The surface this minibinder covers on the dynein light chain of Vitrella brassicaformis is the edge of a beta strand, flanked by a helix on one side and by nonpolar side chains and loops on the other. All structures and binding effects described here are model predictions, and experiments might show something different.

Target sequence: MSDIDEEETEKKVLLPPMSIRYCDLPAELLHQAQVYAHEAMEAHKLEKDIATAIKKRCDEDLAFNTGGKGAWQCIVGKSFGMSITYDAKWIAFFDVIPAEKTVLLFRSQR

Starting binder sequence: GLTILIEFADGSAAELDFPELDEDMDAEEFIKRIIVRIASLFGFSNPVVDVDLDNGEVYVEYIDKDGNTETANVEVDLQ

Computed backbone of the complex, before any changes:
Amino acid sequence: MSDIDEEETEKKVLLPPMSIRYCDLPAELLHQAQVYAHEAMEAHKLEKDIATAIKKRCDEDLAFNTGGKGAWQCIVGKSFGMSITYDAKWIAFFDVIPAEKTVLLFRSQR
Amino acid sequence: GLTILIEFADGSAAELDFPELDEDMDAEEFIKRIIVRIASLFGFSNPVVDVDLDNGEVYVEYIDKDGNTETANVEVDLQ
Repeated sequence: MSDIDEEETEKKVLLPPMSIRYCDLPAELLHQAQVYAHEAMEAHKLEKDIATAIKKRCDEDLAFNTGGKGAWQCIVGKSFGMSITYDAKWIAFFDVIPAEKTVLLFRSQR
Repeated sequence: GLTILIEFADGSAAELDFPELDEDMDAEEFIKRIIVRIASLFGFSNPVVDVDLDNGEVYVEYIDKDGNTETANVEVDLQ
């Protein structure tokens, strides 16, 4: 992506305010997951479509799939919270505040 | 593999994908346990889940956070 000419280049995607409830991803992957969530929420209104879009982008992103094949799971809802932390690895659990939606995203093995 | 898409009455949803299942696994019981776990994550209570893969039917009833009895839409694909 060297480009220079296309905006994405650096156009940073300005993310809306988000609250991170739990994260077990490297910081750059968390940022990318937040971008995917924001973009999915701009493109879709129904949580089922949002969840599908986030999962699909995570499954297609090589950085999300290094170290082994897995399948991403994505749960999107109006606001949910549990006091229990999951034991699975590679989890992102966060709120997108103006959308009033919570995302739980994690990779299962294979 | 197994794919489950759940949509609750408030619109909350889960897209789940289990590409490999143990061949000794009871798929109907696994689907029930997953749905119960997802409902709990949303703070819904008293889930009643009936899975009949032979007829392609999944019935899910629960009590939402407001105390209302609701049903969820579930799509399951077992390949």

At the start, the binder's second strand pairs with that edge, with A13, E15 and D17 making backbone hydrogen bonds to target V76, C74 and Q73. Binder E7, D17 and E20 form salt bridges with target K48, K55 and R110, while L41 and F42 in the binder's first helix rest on target I75. Each candidate is made from the working design, the best one so far, and compared with it.

Q: What do D17K in the binder's second strand and I38V and L41I in its first helix do together?

A: Computed binding goes down sharply. Binder D17 pairs with target K55, L41 rests on target I75 and L104, and I38 grazes I75. The candidate cannot be placed reliably, so its contacts are unknown. A lysine facing K55 would plausibly be repelled, but the two helix mutations may also contribute.

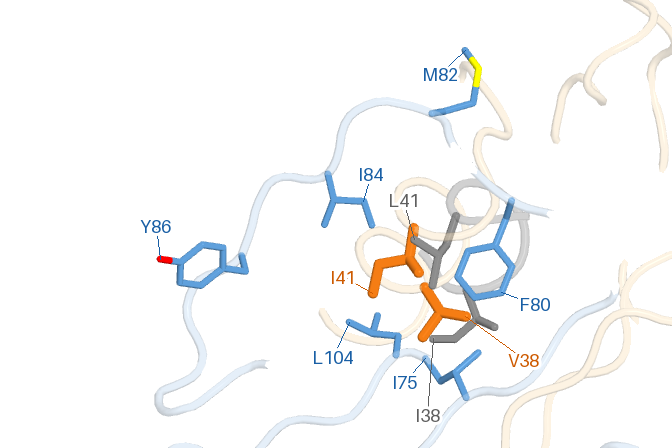
L41I and I38V near target I75, F80 and L104, with old side chains in gray, new ones in orange and target residues in blue. Here and below, any dashes link polar atoms that lie close in one sampled model; the text goes by what most predictions agree on, which may be fewer bonds.

Q: How does the binder fare with L16V, E20Q and I38K?

A: It is expected to be a far weaker binder. In the working design, strand residue L16 lies against target Q73 and loop residue E20 pairs with target R110. No dependable pose emerges afterward. Glutamine cannot keep a salt bridge, and K38 would bring a charge near the target's nonpolar I75, so several causes are possible.

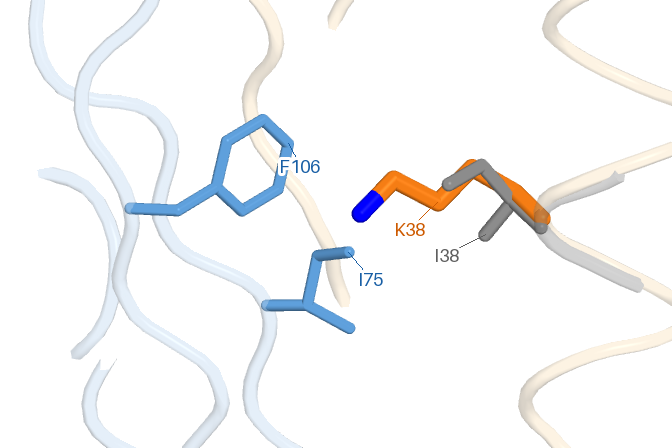
I38K near target I75 and F106, with the candidate laid onto the earlier pose.

Q: What about L41M alone, in the binder's first helix?

A: Computed binding is essentially unchanged. Leucine touches target I75 and L104, whereas the longer, more flexible methionine holds I75 without L104. Both are nonpolar, which may make them comparable in this setting. The starting sequence remains the working design.

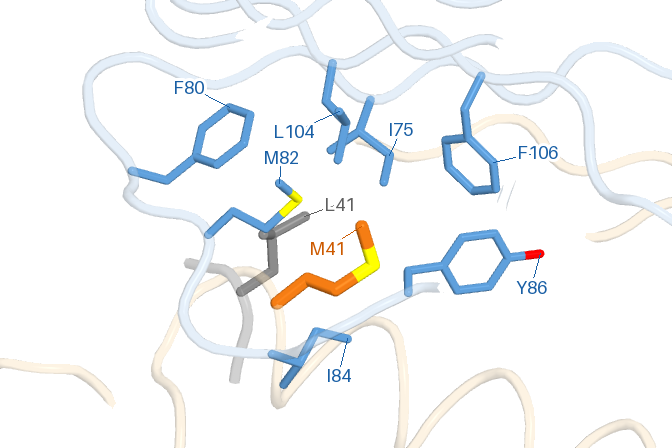
L41M among target I75, F80, M82 and L104.

Q: What happens one position earlier, with S40I?

A: This mutation is predicted to destabilize the complex. Binder S40 only brushes target M82, and the isoleucine version has no trustworthy pose. A bulkier, beta-branched residue may fit this helix position poorly, but the contacts do not settle the cause.

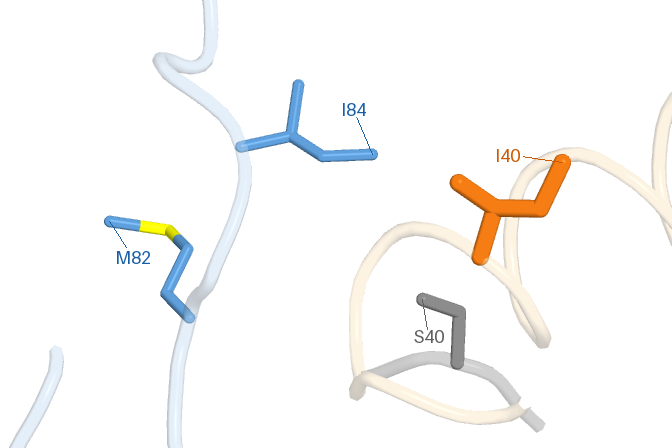
S40I beside target M82 and I84.

Q: What does E15L do in the binder's second strand?

A: Computed binding goes up sharply, and this becomes the working design. Glutamate lies against A51 and K55 of the target helix and hydrogen-bonds to T52. Leucine packs against all three and keeps the backbone bond to target C74. The site probably prefers a nonpolar partner, since alanine, threonine's methyl group and lysine's stem all offer hydrocarbon surface. Elsewhere, binder L5 gains contact with target K48, and binder K65 loses its hydrogen bond to the backbone of target S79.

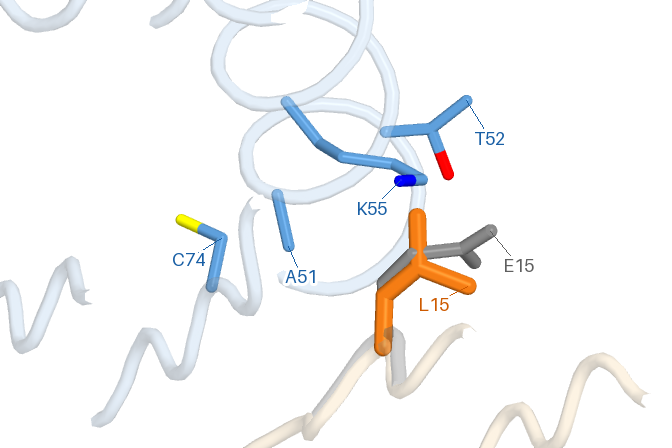
E15L with target A51, T52, K55 and C74.

Q: With L15 in place, what follows from E7Y, A14K and L15D?

A: The combination is computed to be very unfavorable. It replaces the binder's partner for target K48 (E7), a small residue against target I75 (A14), and the new leucine. The pose becomes too uncertain to read. Losing a salt bridge and putting charges on two nonpolar contacts could each be costly.

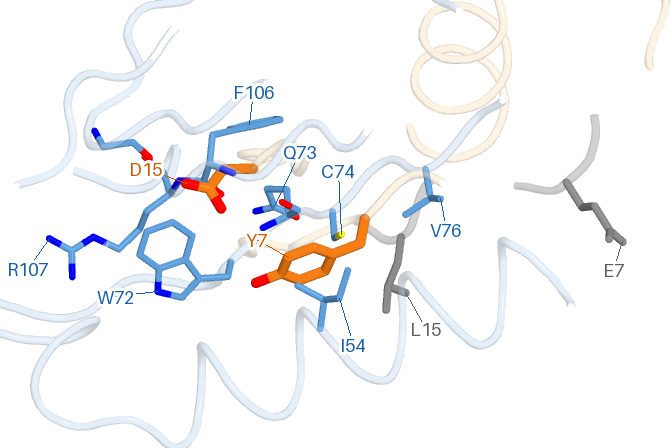
E7Y and L15D laid onto the earlier pose, with target I54, W72, C74 and V76.

Q: How do G11F, D17N and E20W work out?

A: They are predicted to destabilize the complex greatly. Binder position 11 hardly reaches target E47 with either residue. N17 keeps the backbone bond to target Q73 but trades the K55 salt bridge for a hydrogen bond. E20, which pairs with target K69 in the working design, becomes a tryptophan against target S108, Q109 and R110. The binder shifts, and the new packing apparently fails to make up for two lost charge pairs.

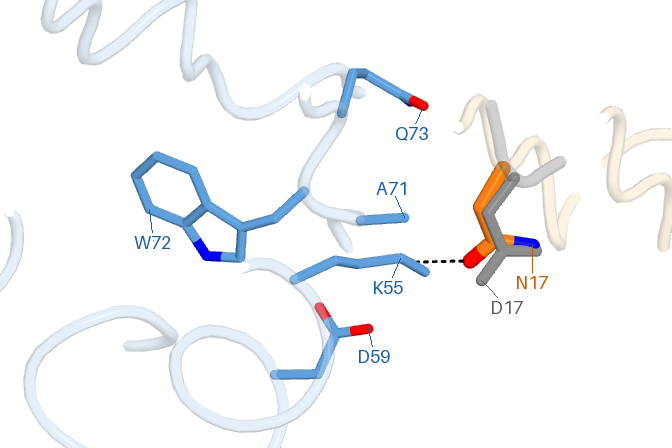
D17N near target K55, D59, A71 and Q73.

Q: What does L41M do now that the binder carries L15?

A: This time it is predicted to stabilize the complex, and it joins the working design. Here leucine touches target I75, F80, M82 and I84. Methionine keeps I75 and F80, adds target G81, and forms a backbone-to-backbone hydrogen bond with it. Its flexibility may let the two backbones approach. Only E15L separates this candidate from the earlier L41M, so a mutation's value can depend on another part of the interface.

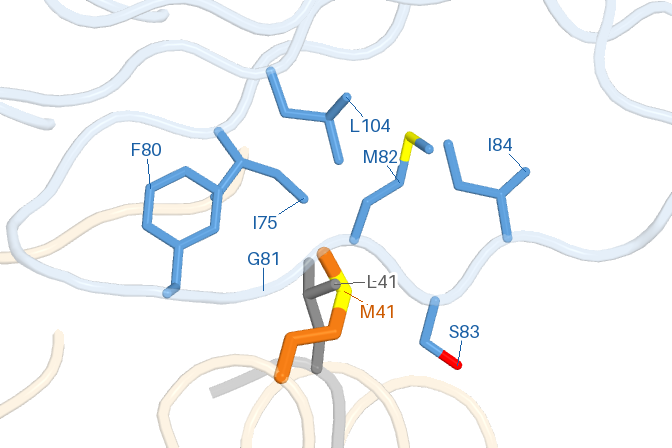
L41M with target I75, F80, G81 and M82.

Q: What is the effect of I38E in the binder's first helix?

A: A much weaker binder is expected. Isoleucine skims target I75, while glutamate skims target S83 in a shifted pose, and binder M41 loses its bond to target G81. Despite its slight contact, a nonpolar residue at 38 may help hold the helix in position.

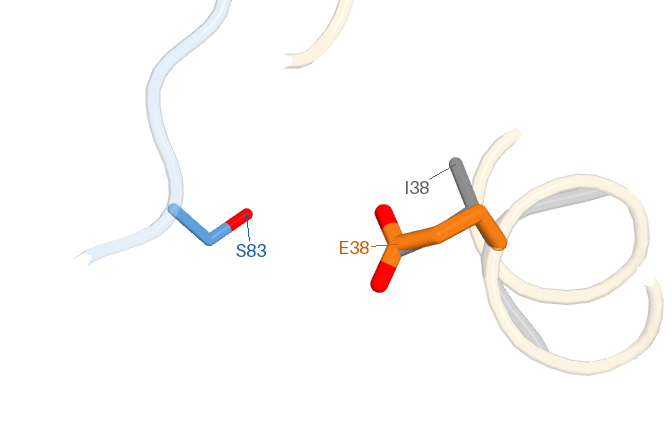
I38E near target S83, with the old binder laid onto the new pose.

Q: What if the binder takes L15F, M41H and F42L at once?

A: Computed binding drops steeply, and the binder sits in a different pose. The backbone at position 15 bonds to target S83 instead of C74. Binder positions 41 and 42 leave target I75 and F80 for Y86, with H41 also reaching target A88 and F106. Changing nonpolar contacts on both sides of the paired strand probably removes what specifies the original arrangement.

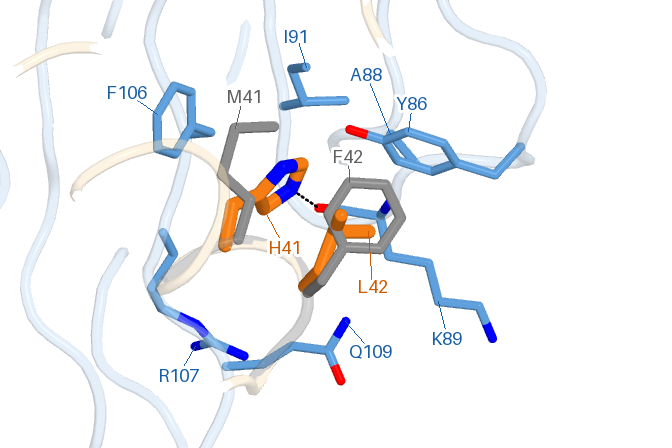
M41H and F42L near target Y86, A88 and F106, with the old binder laid onto the new pose.

Q: And L15F combined with D17N and the loop mutation K65R?

A: This set is computed to be strongly unfavorable. The binder again docks differently: the backbones at 15 and 17 bond to target S83 and G81 in place of C74 and Q73. The salt bridge to target K55 is gone. Binder K65 reaches target S79 again in the working design, but arginine finds no lasting partner. No one mutation can be singled out.

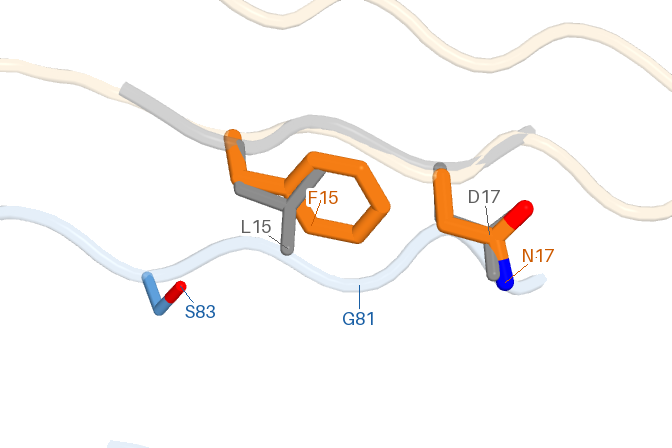
D17N and L15F with target G81 and S83, the old binder laid onto the new pose.

Q: How does S12L, early in the binder's second strand, turn out?

A: It is predicted to destabilize the complex severely. Serine hydrogen-bonds to the backbone of target K78, which a leucine side chain cannot do. Leucine leans on target F80 instead, the pose shifts, and binder M41 loses its hold on target I75, F80 and G81. The small polar residue seems to keep this region aligned.

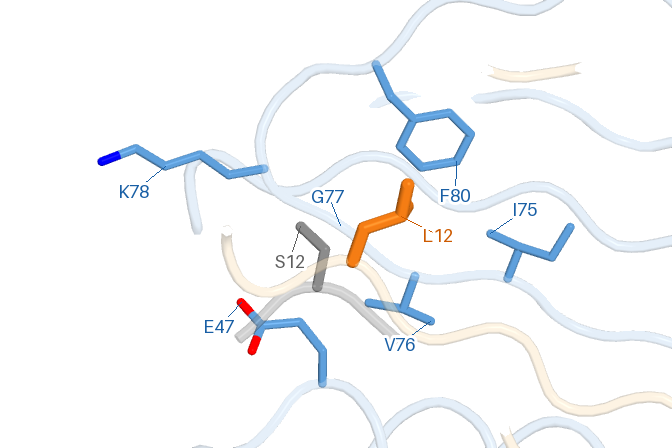
S12L beside target G77, K78 and F80.

Q: What comes of M41V in the binder's helix?

A: Computed binding goes down. Valine keeps target F80 but loses I75 and the bond to G81, and binder S12 lets go of target K78. A short, beta-branched side chain probably lacks the reach this position needs.

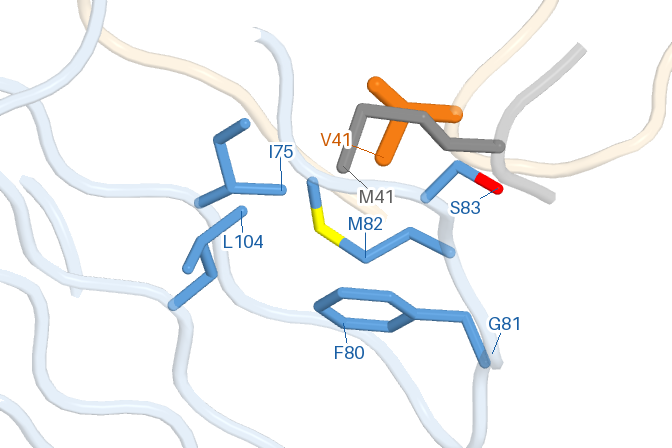
M41V among target I75, F80 and G81.

Q: What does L15F do by itself?

A: The candidate is expected to be a weaker binder. Phenylalanine retains the backbone bond to target C74 and touches T52 and K55, but no longer A51. A rigid ring may fit against this helix less closely than leucine does. The two earlier L15F combinations fare worse still, suggesting that their other mutations add to the loss.

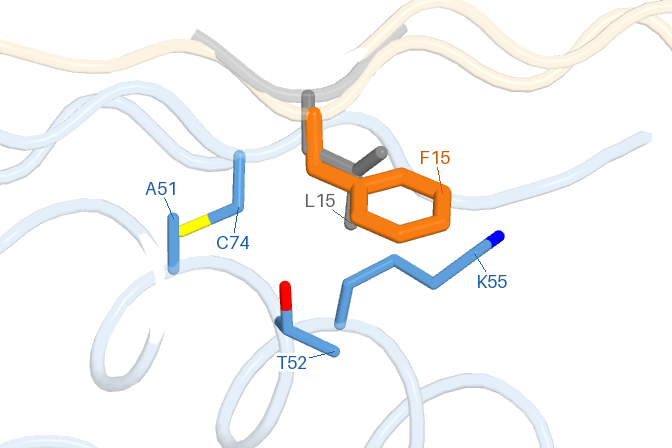
L15F with target A51, T52, K55 and C74.

Q: Where do D10R, S12E and L16V take the binder?

A: They send computed binding far down. Binder D10 lightly touches target K78, while R10 has no stable contact. E12 exchanges serine's bond to K78 for a backbone bond to target E47 and contact with G77. Binder V16 sits closer against target Q73 and R37 gains target Y86, but M41 loses target F80 and its G81 bond. The resemblance to S12L points toward position 12, without isolating it.

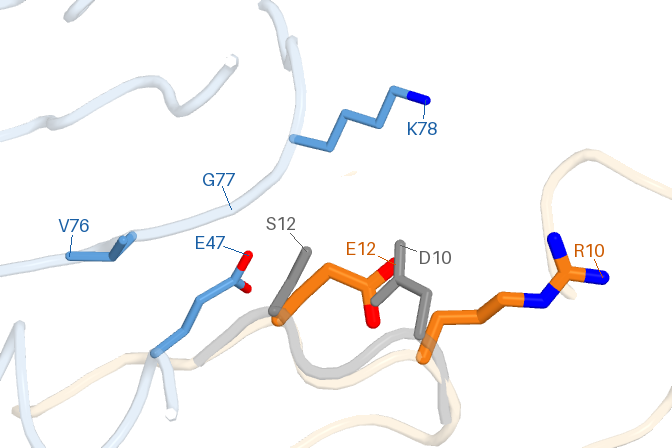
S12E and D10R near target E47, V76, G77 and K78.

Q: What about D10N and M25V in the binder's loops, plus V49I in its third strand?

A: Together they are computed to be favorable, and all three are kept. N10 packs against target K78, which aspartate only grazes, although binder M41 loses contact with target F80. Positions 25 and 49 make no consistent target contact before or after, so any effect there is presumably through the binder's own fold. The gain cannot be assigned to one mutation.

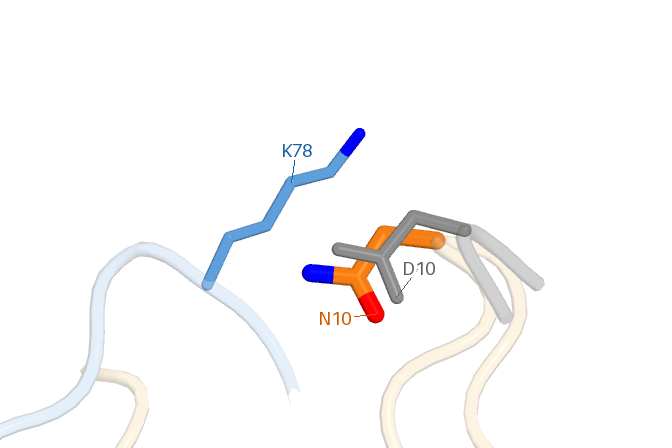
D10N beside target K78.

The best design overall carries D10N, E15L, M25V, L41M and V49I. It is expected to be a much stronger binder than the start, and its interface is modelled with confidence.

Final binder sequence: GLTILIEFANGSAALLDFPELDEDVDAEEFIKRIIVRIASMFGFSNPVIDVDLDNGEVYVEYIDKDGNTETANVEVDLQ

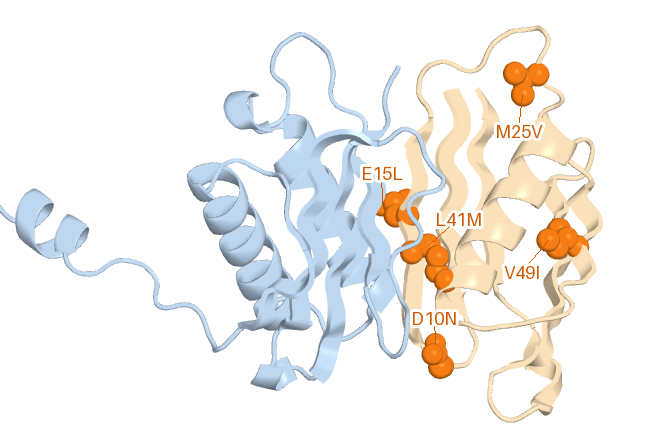
The final complex, with the target in pale blue, the binder in pale orange and side chains that differ from the start as orange spheres.

For this target, the predictions favor a binder strand whose backbone at positions 13, 15 and 17 bonds to target V76, C74 and Q73. Position 15 does best with leucine, a medium-sized aliphatic residue that covers target A51, T52 and K55. On the other side, they favor nonpolar cover for target I75, supplied by binder A14, F42 and a long, flexible M41 whose backbone reaches target G81.

Around that core, the favored design keeps a small hydrogen-bonding serine at 12 for the backbone of target K78, and acidic residues at 7 and 17 for target K48 and K55, although those acids are only ever changed alongside other residues. The predictions argue against glutamate or phenylalanine at 15, a larger residue at 12, valine at 41, isoleucine at 40 and a charge at 38, even though those last two positions hardly meet the target.